Editing a minibinder against an Immunity protein 30 domain

The target is an Immunity protein 30 domain-containing protein from Bacillota.

Target sequence: MYEELDEYLLGVFTLDYWYDEGFSIARDMLEKFNNSDWAKLQTNVLSKPIDWQVRFAYCTDSGINDDVIINTLTLLSNIDNDELFETCVDSLRGIVSTNNIGLISDNLTIQRIEKLLPKCGVVTRKIFEDFIGKLQKMERNSSS

Starting binder sequence: MSKEEEKKKLKELIEKYLDIVDDLAEEAGDSKEVKEMAKKIRRKLKKDEYKPGVENIDEIKEFFSEMIEEMKEKVEEEK

A model of the two together, with the target as the first chain:
């Protein structure tokens, strides 16, 4: 399945197709991943083009393989690209919970959000503020 | 109404819809369909936020109200 997802994310799409339909197809492919597929993803994700990485980050969801996806999105969020970073944060805020928040304790992510907040639009601002608020709330309720 | 006032109202409207969408998605928990609806709505809100010449707030309200009503119905079905 990894090879099929990889080829799909390299495909030529309009933005409207990707955000209306394509992301759901990619998500369905992730649901079919076995352990070998996840290992191939983790080995290759940082070498992919930026557009591939943004598409991957966008199509992730909770309930598929939360720990591997959180680790992968964290790696991608370190790449110096604001669209990719925003997309990673948006997906992470939907996957994190009190049970897995310990995978994300990263002050550098919060510092980068604070640098971006003054120049982002309303949608991006709400994403960033929601993520920070969730981290603060979950850290207070977490024993770790 | 001036263009600055229309832009301010658009931003306030987008903020309201984002709050509703996020609350509905959280209420639905692990629903794949509701989470996908939320992603589509947020993307469309982001697209409209930065478009120059968004001229009809009433059309935007009608469009997103219909999408949000569909999302509410799905959340209730899954309860």
């Amino acid at each position: 399945m990894y090879e099929e997802l990889d080829e799909y994310l390299l495909g030529v799409f309009t933005l409207d197709y990707w955000y209306d339909e394509g992301f759901s197809i990619a998500r369905d492919m992730l649901e079919k991943f076995n352990n070998s597929d996840w290992a191939k993803l983790q080995t290759n994700v940082l070498s992919k083009p930026i557009d591939w990485q943004v598409r991957f980050a966008y199509c992730t969801d909770s309930g598929i393989n939360d720990d591997v996806i959180i680790n992968t999105l964290t790696l991608l969020s370190n790449i110096d690209n604001d669209e990719l970073f925003e997309t990673c944060v948006d997906s992470l805020r939907g996957i994190v919970s009190t049970n897995n928040i310990g995978l994300i304790s990263d002050n550098l992510t919060i510092q980068r959000i604070e640098k971006l907040l003054p120049k982002c639009g309303v949608v991006t601002r709400k994403i960033f503020e929601d993520f920070i608020g969730k981290l603060q709330k979950m850290e207070r309720n977490s024993s770790s | 109404m001036s263009k600055e006032e229309e832009k301010k109202k658009l931003k306030e409207l987008i903020e309201k819809y984002l709050d509703i969408v996020d609350d509905l998605a959280e209420e639905a928990g692990d629903s794949k369909e509701v989470k996908e609806m939320a992603k589509k709505i947020r993307r469309k809100l982001k697209k409209d936020e930065y478009k120059p010449g968004v001229e009809n707030i009433d059309e935007i309200k009608e469009f997103f109200s219909e999408m949000i009503e569909e999302m509410k119905e799905k959340v209730e079905e899954e309860k």

All the structures and outcomes below are computational predictions, and none is measured.

The first step is E36->D/K39->E/K40->R, which the calculations indicate strongly disfavors complex formation. In the starting binder, all three residues lie on helix 2 against target F23, with E36 hydrogen bonding to target S24 and K39 to the backbone of target Y58 and T60. The variant cannot be placed reliably. Reversing the charge at 39 is a plausible cause, but no edit is isolated. The starting design remains the incumbent, the best so far.

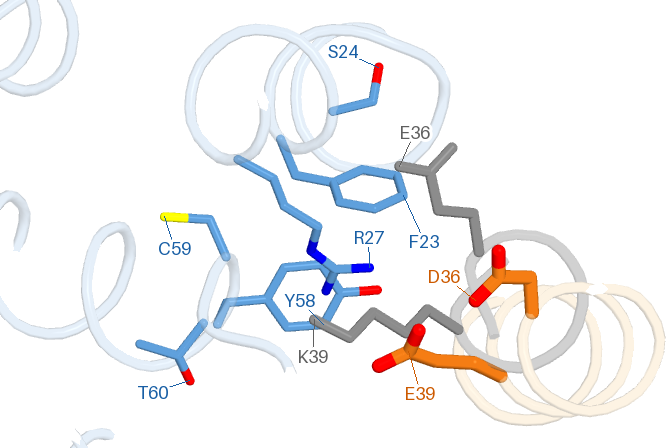
K39->E and E36->D near target F23, S24 and Y58, with old side chains gray, new ones orange and target residues blue. Here and below, any dashes link polar atoms that lie close in one sampled model; the text follows the consensus of the predictions, so the two can differ.

The predicted verdict on D22->L/R43->Y is improved binding. Binder Y43 keeps the arginine's packing against target Y19 and adds a hydrogen bond to target D16, a combination that suits a ring carrying a hydroxyl. On helix 1, L22 gives up the aspartate's salt bridge to target R93, while binder E15 and R42 gain bridges to target K126 and D90, respectively. Both edits are carried forward.

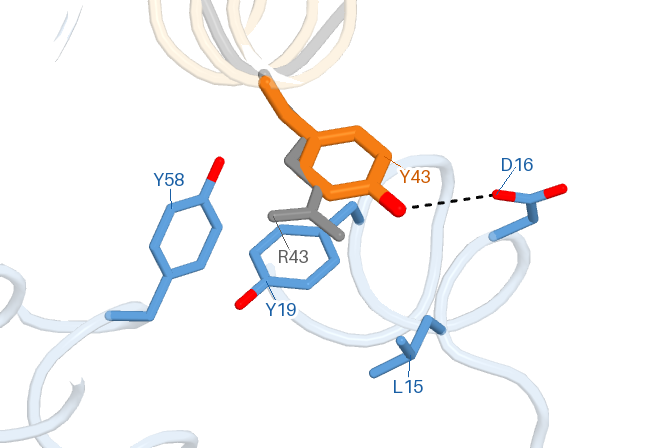
R43->Y with target D16 and Y19.

The A25->H/D30->K variant looks like a worse binder than the incumbent in the model. Binder H25 just grazes target R93, where alanine had no stable contact, and loop position 30 loses its faint touch on target S62. These small changes do not explain the loss. The pair is dropped.

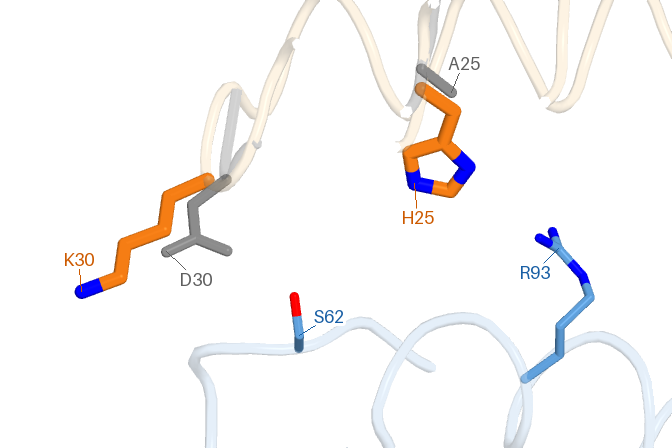
A25->H and D30->K with target S62 and R93.

Introduced into the binder, E26->D/E36->I severely compromises predicted affinity. Shortening binder E26 removes its salt bridge to target K134, and isoleucine cannot supply E36's hydrogen bond to target S24. The binder docks differently, with I36 against target Y19 and Y58, so the damage may reach beyond those bonds. The incumbent stays.

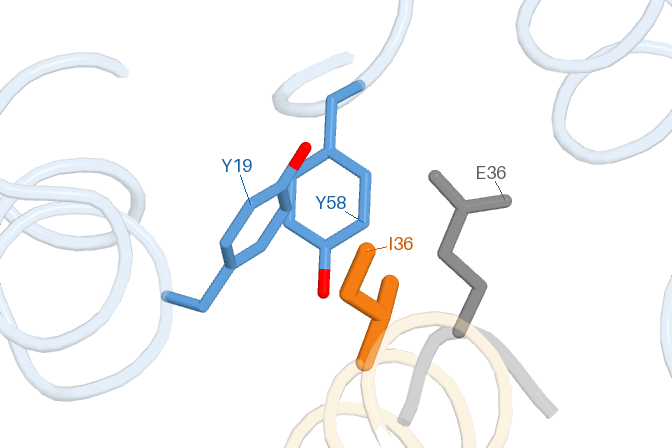
E36->I with target Y19 and Y58, the old binder overlaid on the new pose.

Set against the incumbent, K32->D/K40->N shows inferior computed binding. Binder K32 pairs with target D28 and E31, whereas aspartate puts a negative charge near target E31 and D61, making repulsion a likely contributor. N40 still hydrogen bonds around target D20 but loses the packing on target F23. Neither edit is kept.

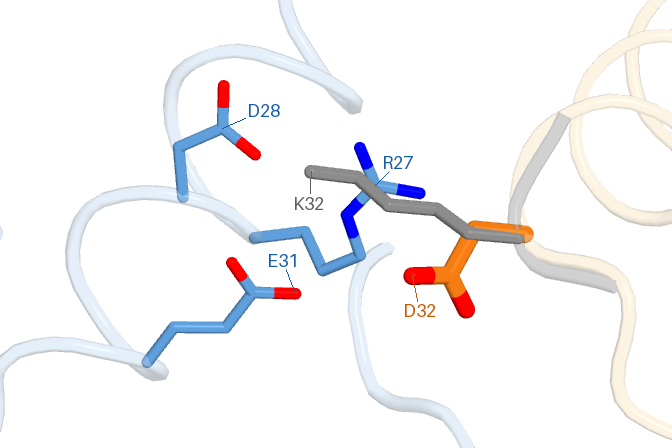
K32->D with target R27, D28 and E31.

For K11->R/K35->Y, the predicted outcome is a large loss of affinity. Binder position 11 rests on target V122 either way. Y35 trades a salt bridge to target D61 and a hydrogen bond to target S62 for packing on D61 and a bond to the target T60 backbone. Binder K39 loses its own bond to T60, so the bulky ring may be disturbing its neighbor. Both edits are discarded.

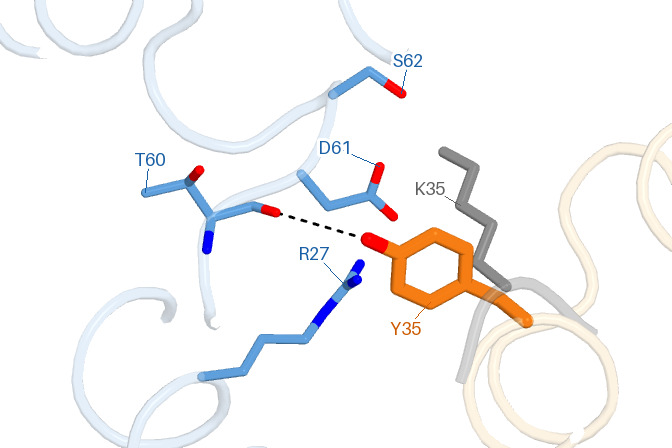
K35->Y with target T60, D61 and S62.

The calculations indicate that K11->W/K32->R/R42->K is roughly neutral toward complex formation. Binder R32 retains the bridges to target D28 and E31 and adds hydrogen bonding to target S24, while K42 retains the bridge to target D90. W11 only brushes target V122. Either basic residue appears workable at 32 and 42 here, but without a gain the incumbent stands.

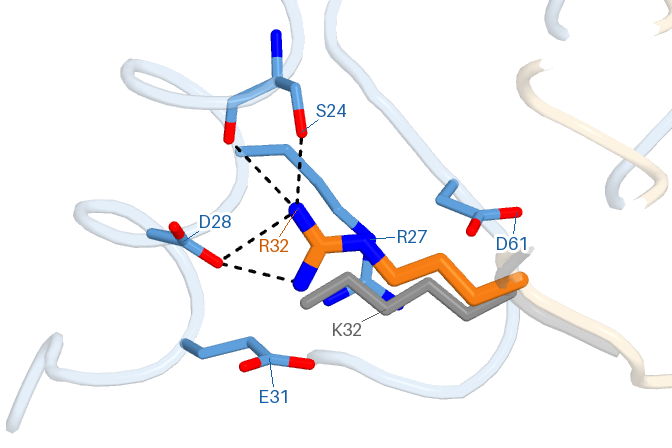
K32->R with target S24, R27, D28 and E31.

The modelled verdict on K11->V/I14->R/E15->R is reduced binding. Binder E15, on helix 1, pairs with target R125 and K126, and arginine replaces that attraction with a like charge beside K126. V11 hardly reaches target V122, and R14 finds no lasting partner. The charge reversal is a reasonable suspect, and the set is dropped.

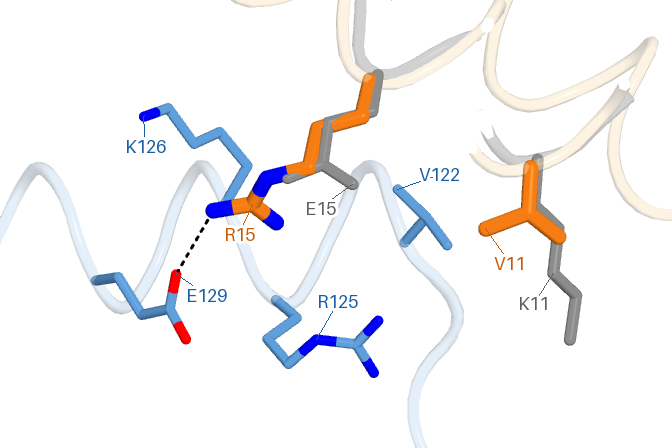
E15->R and K11->V with target V122, R125 and K126.

In the prediction, K40->W/R42->K/E49->L/Y50->S looks like a far worse binder than the incumbent. The binding mode changes: W40 sits on target Y19 and V123, away from target F23, and position 42 loses target D90. Binder E49 had hydrogen bonded to the backbone of target V122 and V123, something a leucine side chain cannot do, and L49 has no stable contact. Nothing is carried forward.

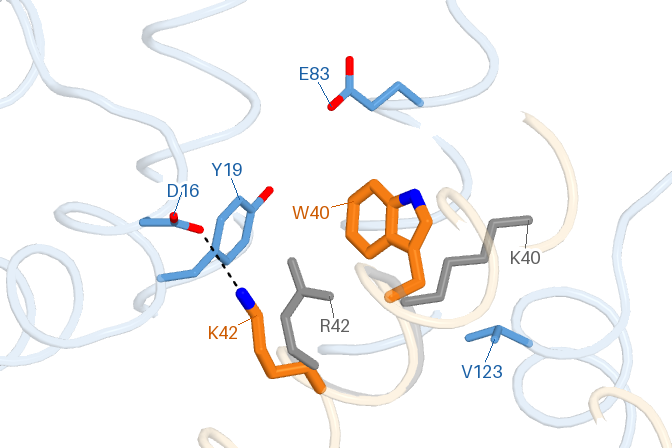
K40->W and R42->K with target Y19 and V123, the old binder overlaid on the new pose.

Putting K35->V/K40->Q/E49->S into the binder compromises its expected affinity. Q40 preserves the lysine's contacts with target D20 and F23, which points suspicion at the other two edits. V35 loses the polar bonds to target D61 and S62, and S49 seems too short to hold the target backbone at V122 and V123. The incumbent is unchanged.

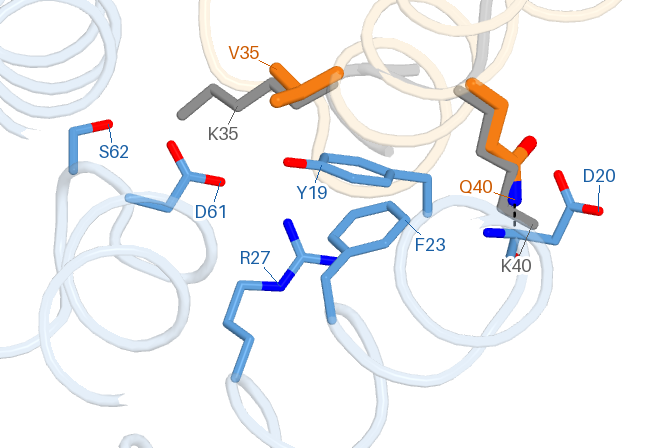
K40->Q and K35->V with target D20, F23, D61 and S62.

Compared with the incumbent, E15->D/D19->E/K40->Y is predicted to be inferior. The binder's two acids keep their charge, yet both lose their bridges to target K126. The binder settles in another orientation, with Y40 leaving target F23 for target D90, R93, V123 and I127. The tyrosine may favor that alternative site, though the edits cannot be separated. None is kept.

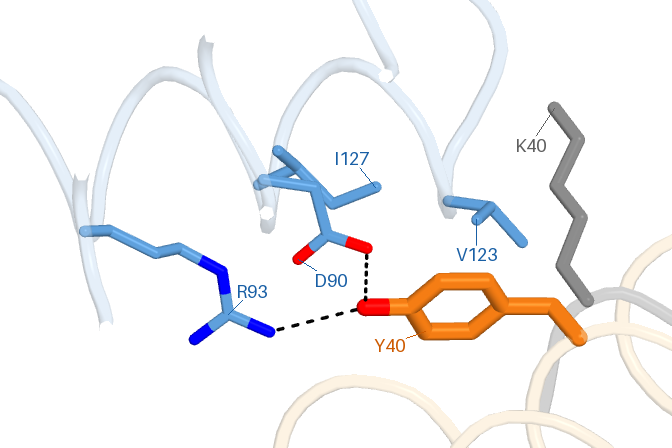
K40->Y with target D90, R93, V123 and I127, the old binder overlaid on the new pose.

For E15->A/K35->Q/F63->K, the predicted outcome is a gain of affinity. The contacts do not account for it. Binder A15 still touches target K126 but forfeits its salt bridges, Q35 only skims target D61, and position 63 on helix 3 has no stable target contact before or after. Binder D19 does gain packing on target K126. All three edits enter the incumbent.

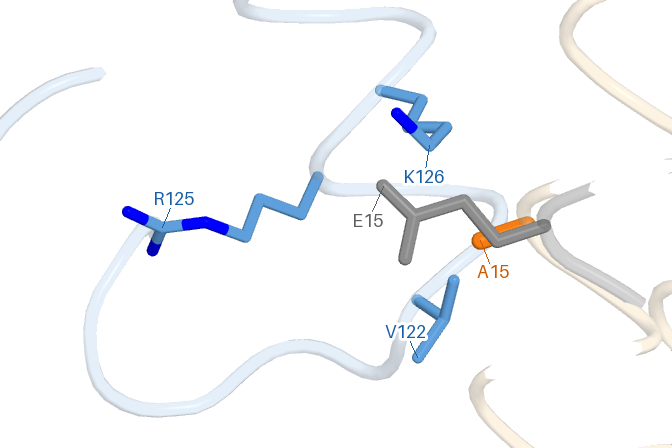
E15->A with target V122, R125 and K126.

According to the calculations, L18->Y/Y43->M/K46->N strongly disfavors complex formation. Binder Y18 extends its packing to target I127, and M43 touches target Y58 as well as Y19. However, N46 loses the lysine's salt bridge to target E86 while staying on target V123. The extra packing may be poor compensation for that charge pair. The set is dropped.

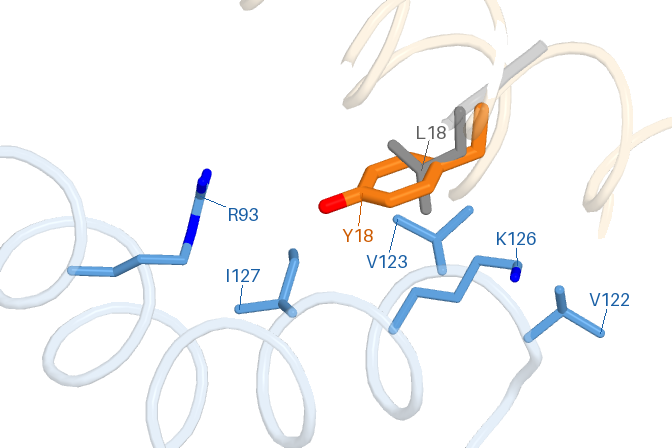
L18->Y with target V123, K126 and I127.

The computed verdict on A15->V/K32->R/E36->R/K46->N is greatly reduced binding. Binder R36 keeps the contacts with target F23 and S24, but position 32 loses target E31 and N46 again loses target E86. Two large losses sharing K46->N suggest that this bridge matters, although neither step tests it alone. The incumbent holds.

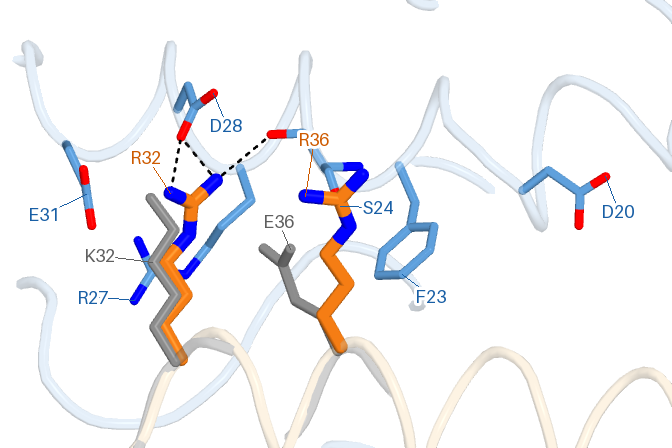
K32->R and E36->R with target F23, S24, D28 and E31.

As modelled, E26->D/E36->I/E49->Y looks like a worse binder than the incumbent. Binder D26 gains bridges to target R93 and K134, albeit near the like charge of target D130. Meanwhile I36 loses the hydrogen bond to target S24, and Y49 lets go of target G121, V122 and V123. These losses probably outweigh the new bridges, and the variant is set aside.

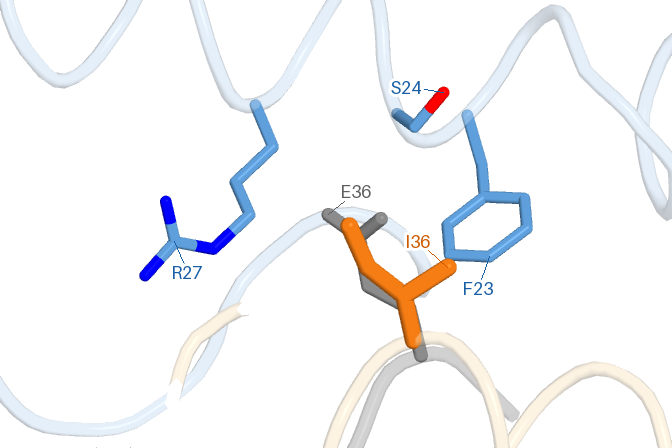
E36->I with target F23, S24 and R27.

Introduced together, K11->E/E26->K/K39->H give a weaker predicted affinity. Binder E11 still rests on target V122, and K26 finds a bridge to target D130. H39 stays on target Y58 but loses target F23 and the T60 backbone, suggesting that lysine's long, flexible chain spans this site better. These edits are not kept.

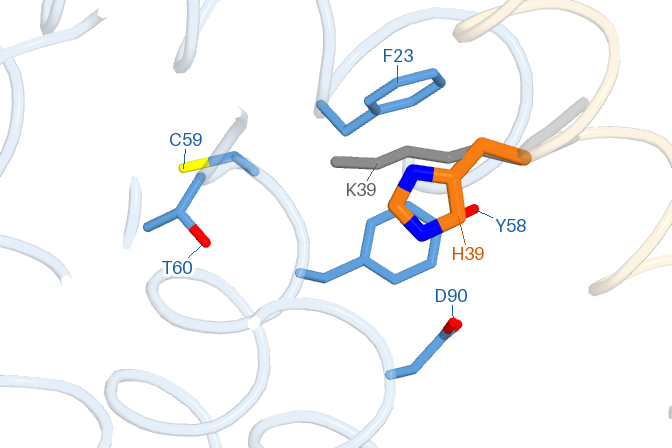
K39->H with target F23, Y58 and T60.

Weighed against the incumbent, L18->A/R42->L/E49->Y has inferior modelled binding. Binder A18 no longer reaches target V123, L42 cannot pair with target D90, and Y49 touches target V122 without the glutamate's backbone hydrogen bonds. Nonpolar contact seems a poor substitute for the polar links at 42 and 49. The incumbent stays.

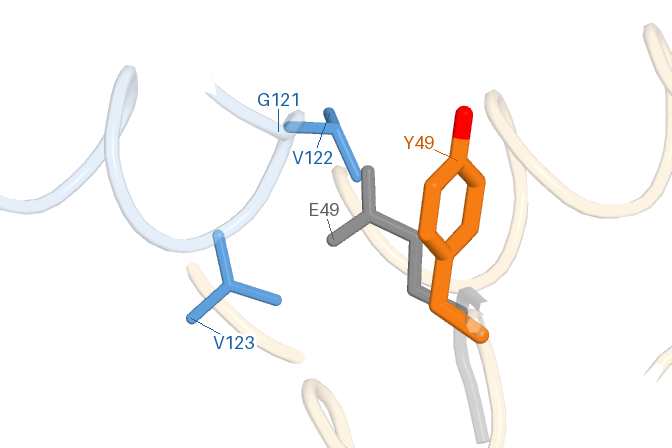
E49->Y with target G121, V122 and V123.

For R42->T/E49->A, the predicted outcome is a loss of affinity. Binder T42 gives up the bridge to target D90 and merely grazes target V123 and I127, while A49 loses contact. Removing the arginine's like charge beside target R93 apparently does not repay those losses. Both edits are dropped.

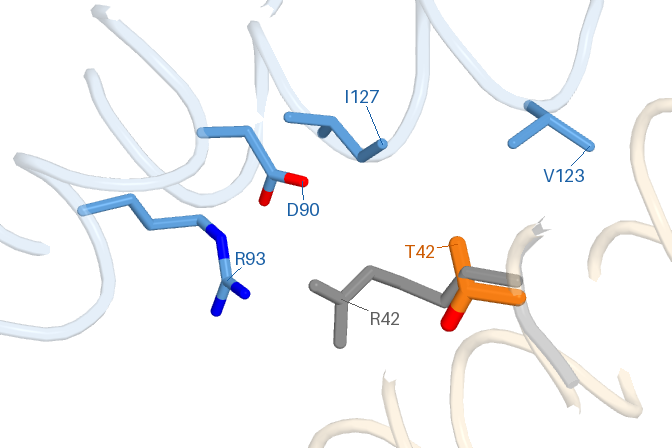
R42->T with target D90, R93, V123 and I127.

The calculations indicate that L18->A/A25->H/E26->D/D30->K favors complex formation. Binder H25 now hydrogen bonds to target D61 and K30 lies against target S62 and G63, both from previously unengaged positions. D26 bridges target R93 and K134, where glutamate only brushed K134. A18 gives up target V123, but binder L22 gains contacts with target R93 and K126, perhaps because smaller side chains let helix 1 settle closer. Each edit appeared earlier in a losing variant, so their value seems to depend on context. All four are kept.

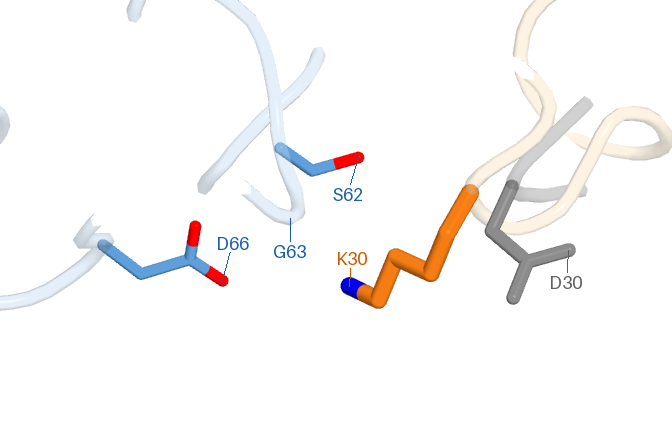
D30->K with target S62, G63 and D66.

This incumbent is the best design overall, with a confidently modelled interface and far better predicted binding than the start. It carries E15->A/L18->A/D22->L/A25->H/E26->D/D30->K/K35->Q/R43->Y/F63->K.

Final binder sequence: MSKEEEKKKLKELIAKYADIVLDLHDEAGKSKEVQEMAKKIRYKLKKDEYKPGVENIDEIKEKFSEMIEEMKEKVEEEK

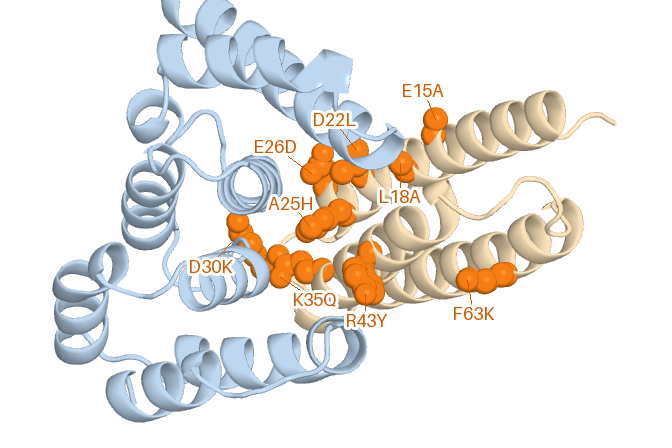
The whole final complex, with the target pale blue, the binder pale orange and side chains that differ from the start as orange spheres.

The predictions favor a binder whose helix 2 carries the interface with long side chains that both pack and make polar bonds. Binder E36, K39 and K40 surround target F23, Y43 joins target Y19 and D16, and E49 holds the target backbone at V122 and V123. Positive charges at binder 32, 42 and 46 meet target D28, D90 and E86, respectively, and glutamine at 35 hydrogen bonds to the target loop at D61 and S62.

On helix 1 and the following loop, the favored combination is alanine at 15 and 18, leucine at 22, acids at 19 and 26 facing target K126, R93 and K134, and H25 and K30 reaching the target loop from D61 to G63. Because edits always come in groups, these individual preferences are inferences. The predictions argue against acids at binder 32 or 39, aromatic bulk at 35 or 40, removing the charge at 42 or 46, and replacing E36 or E49.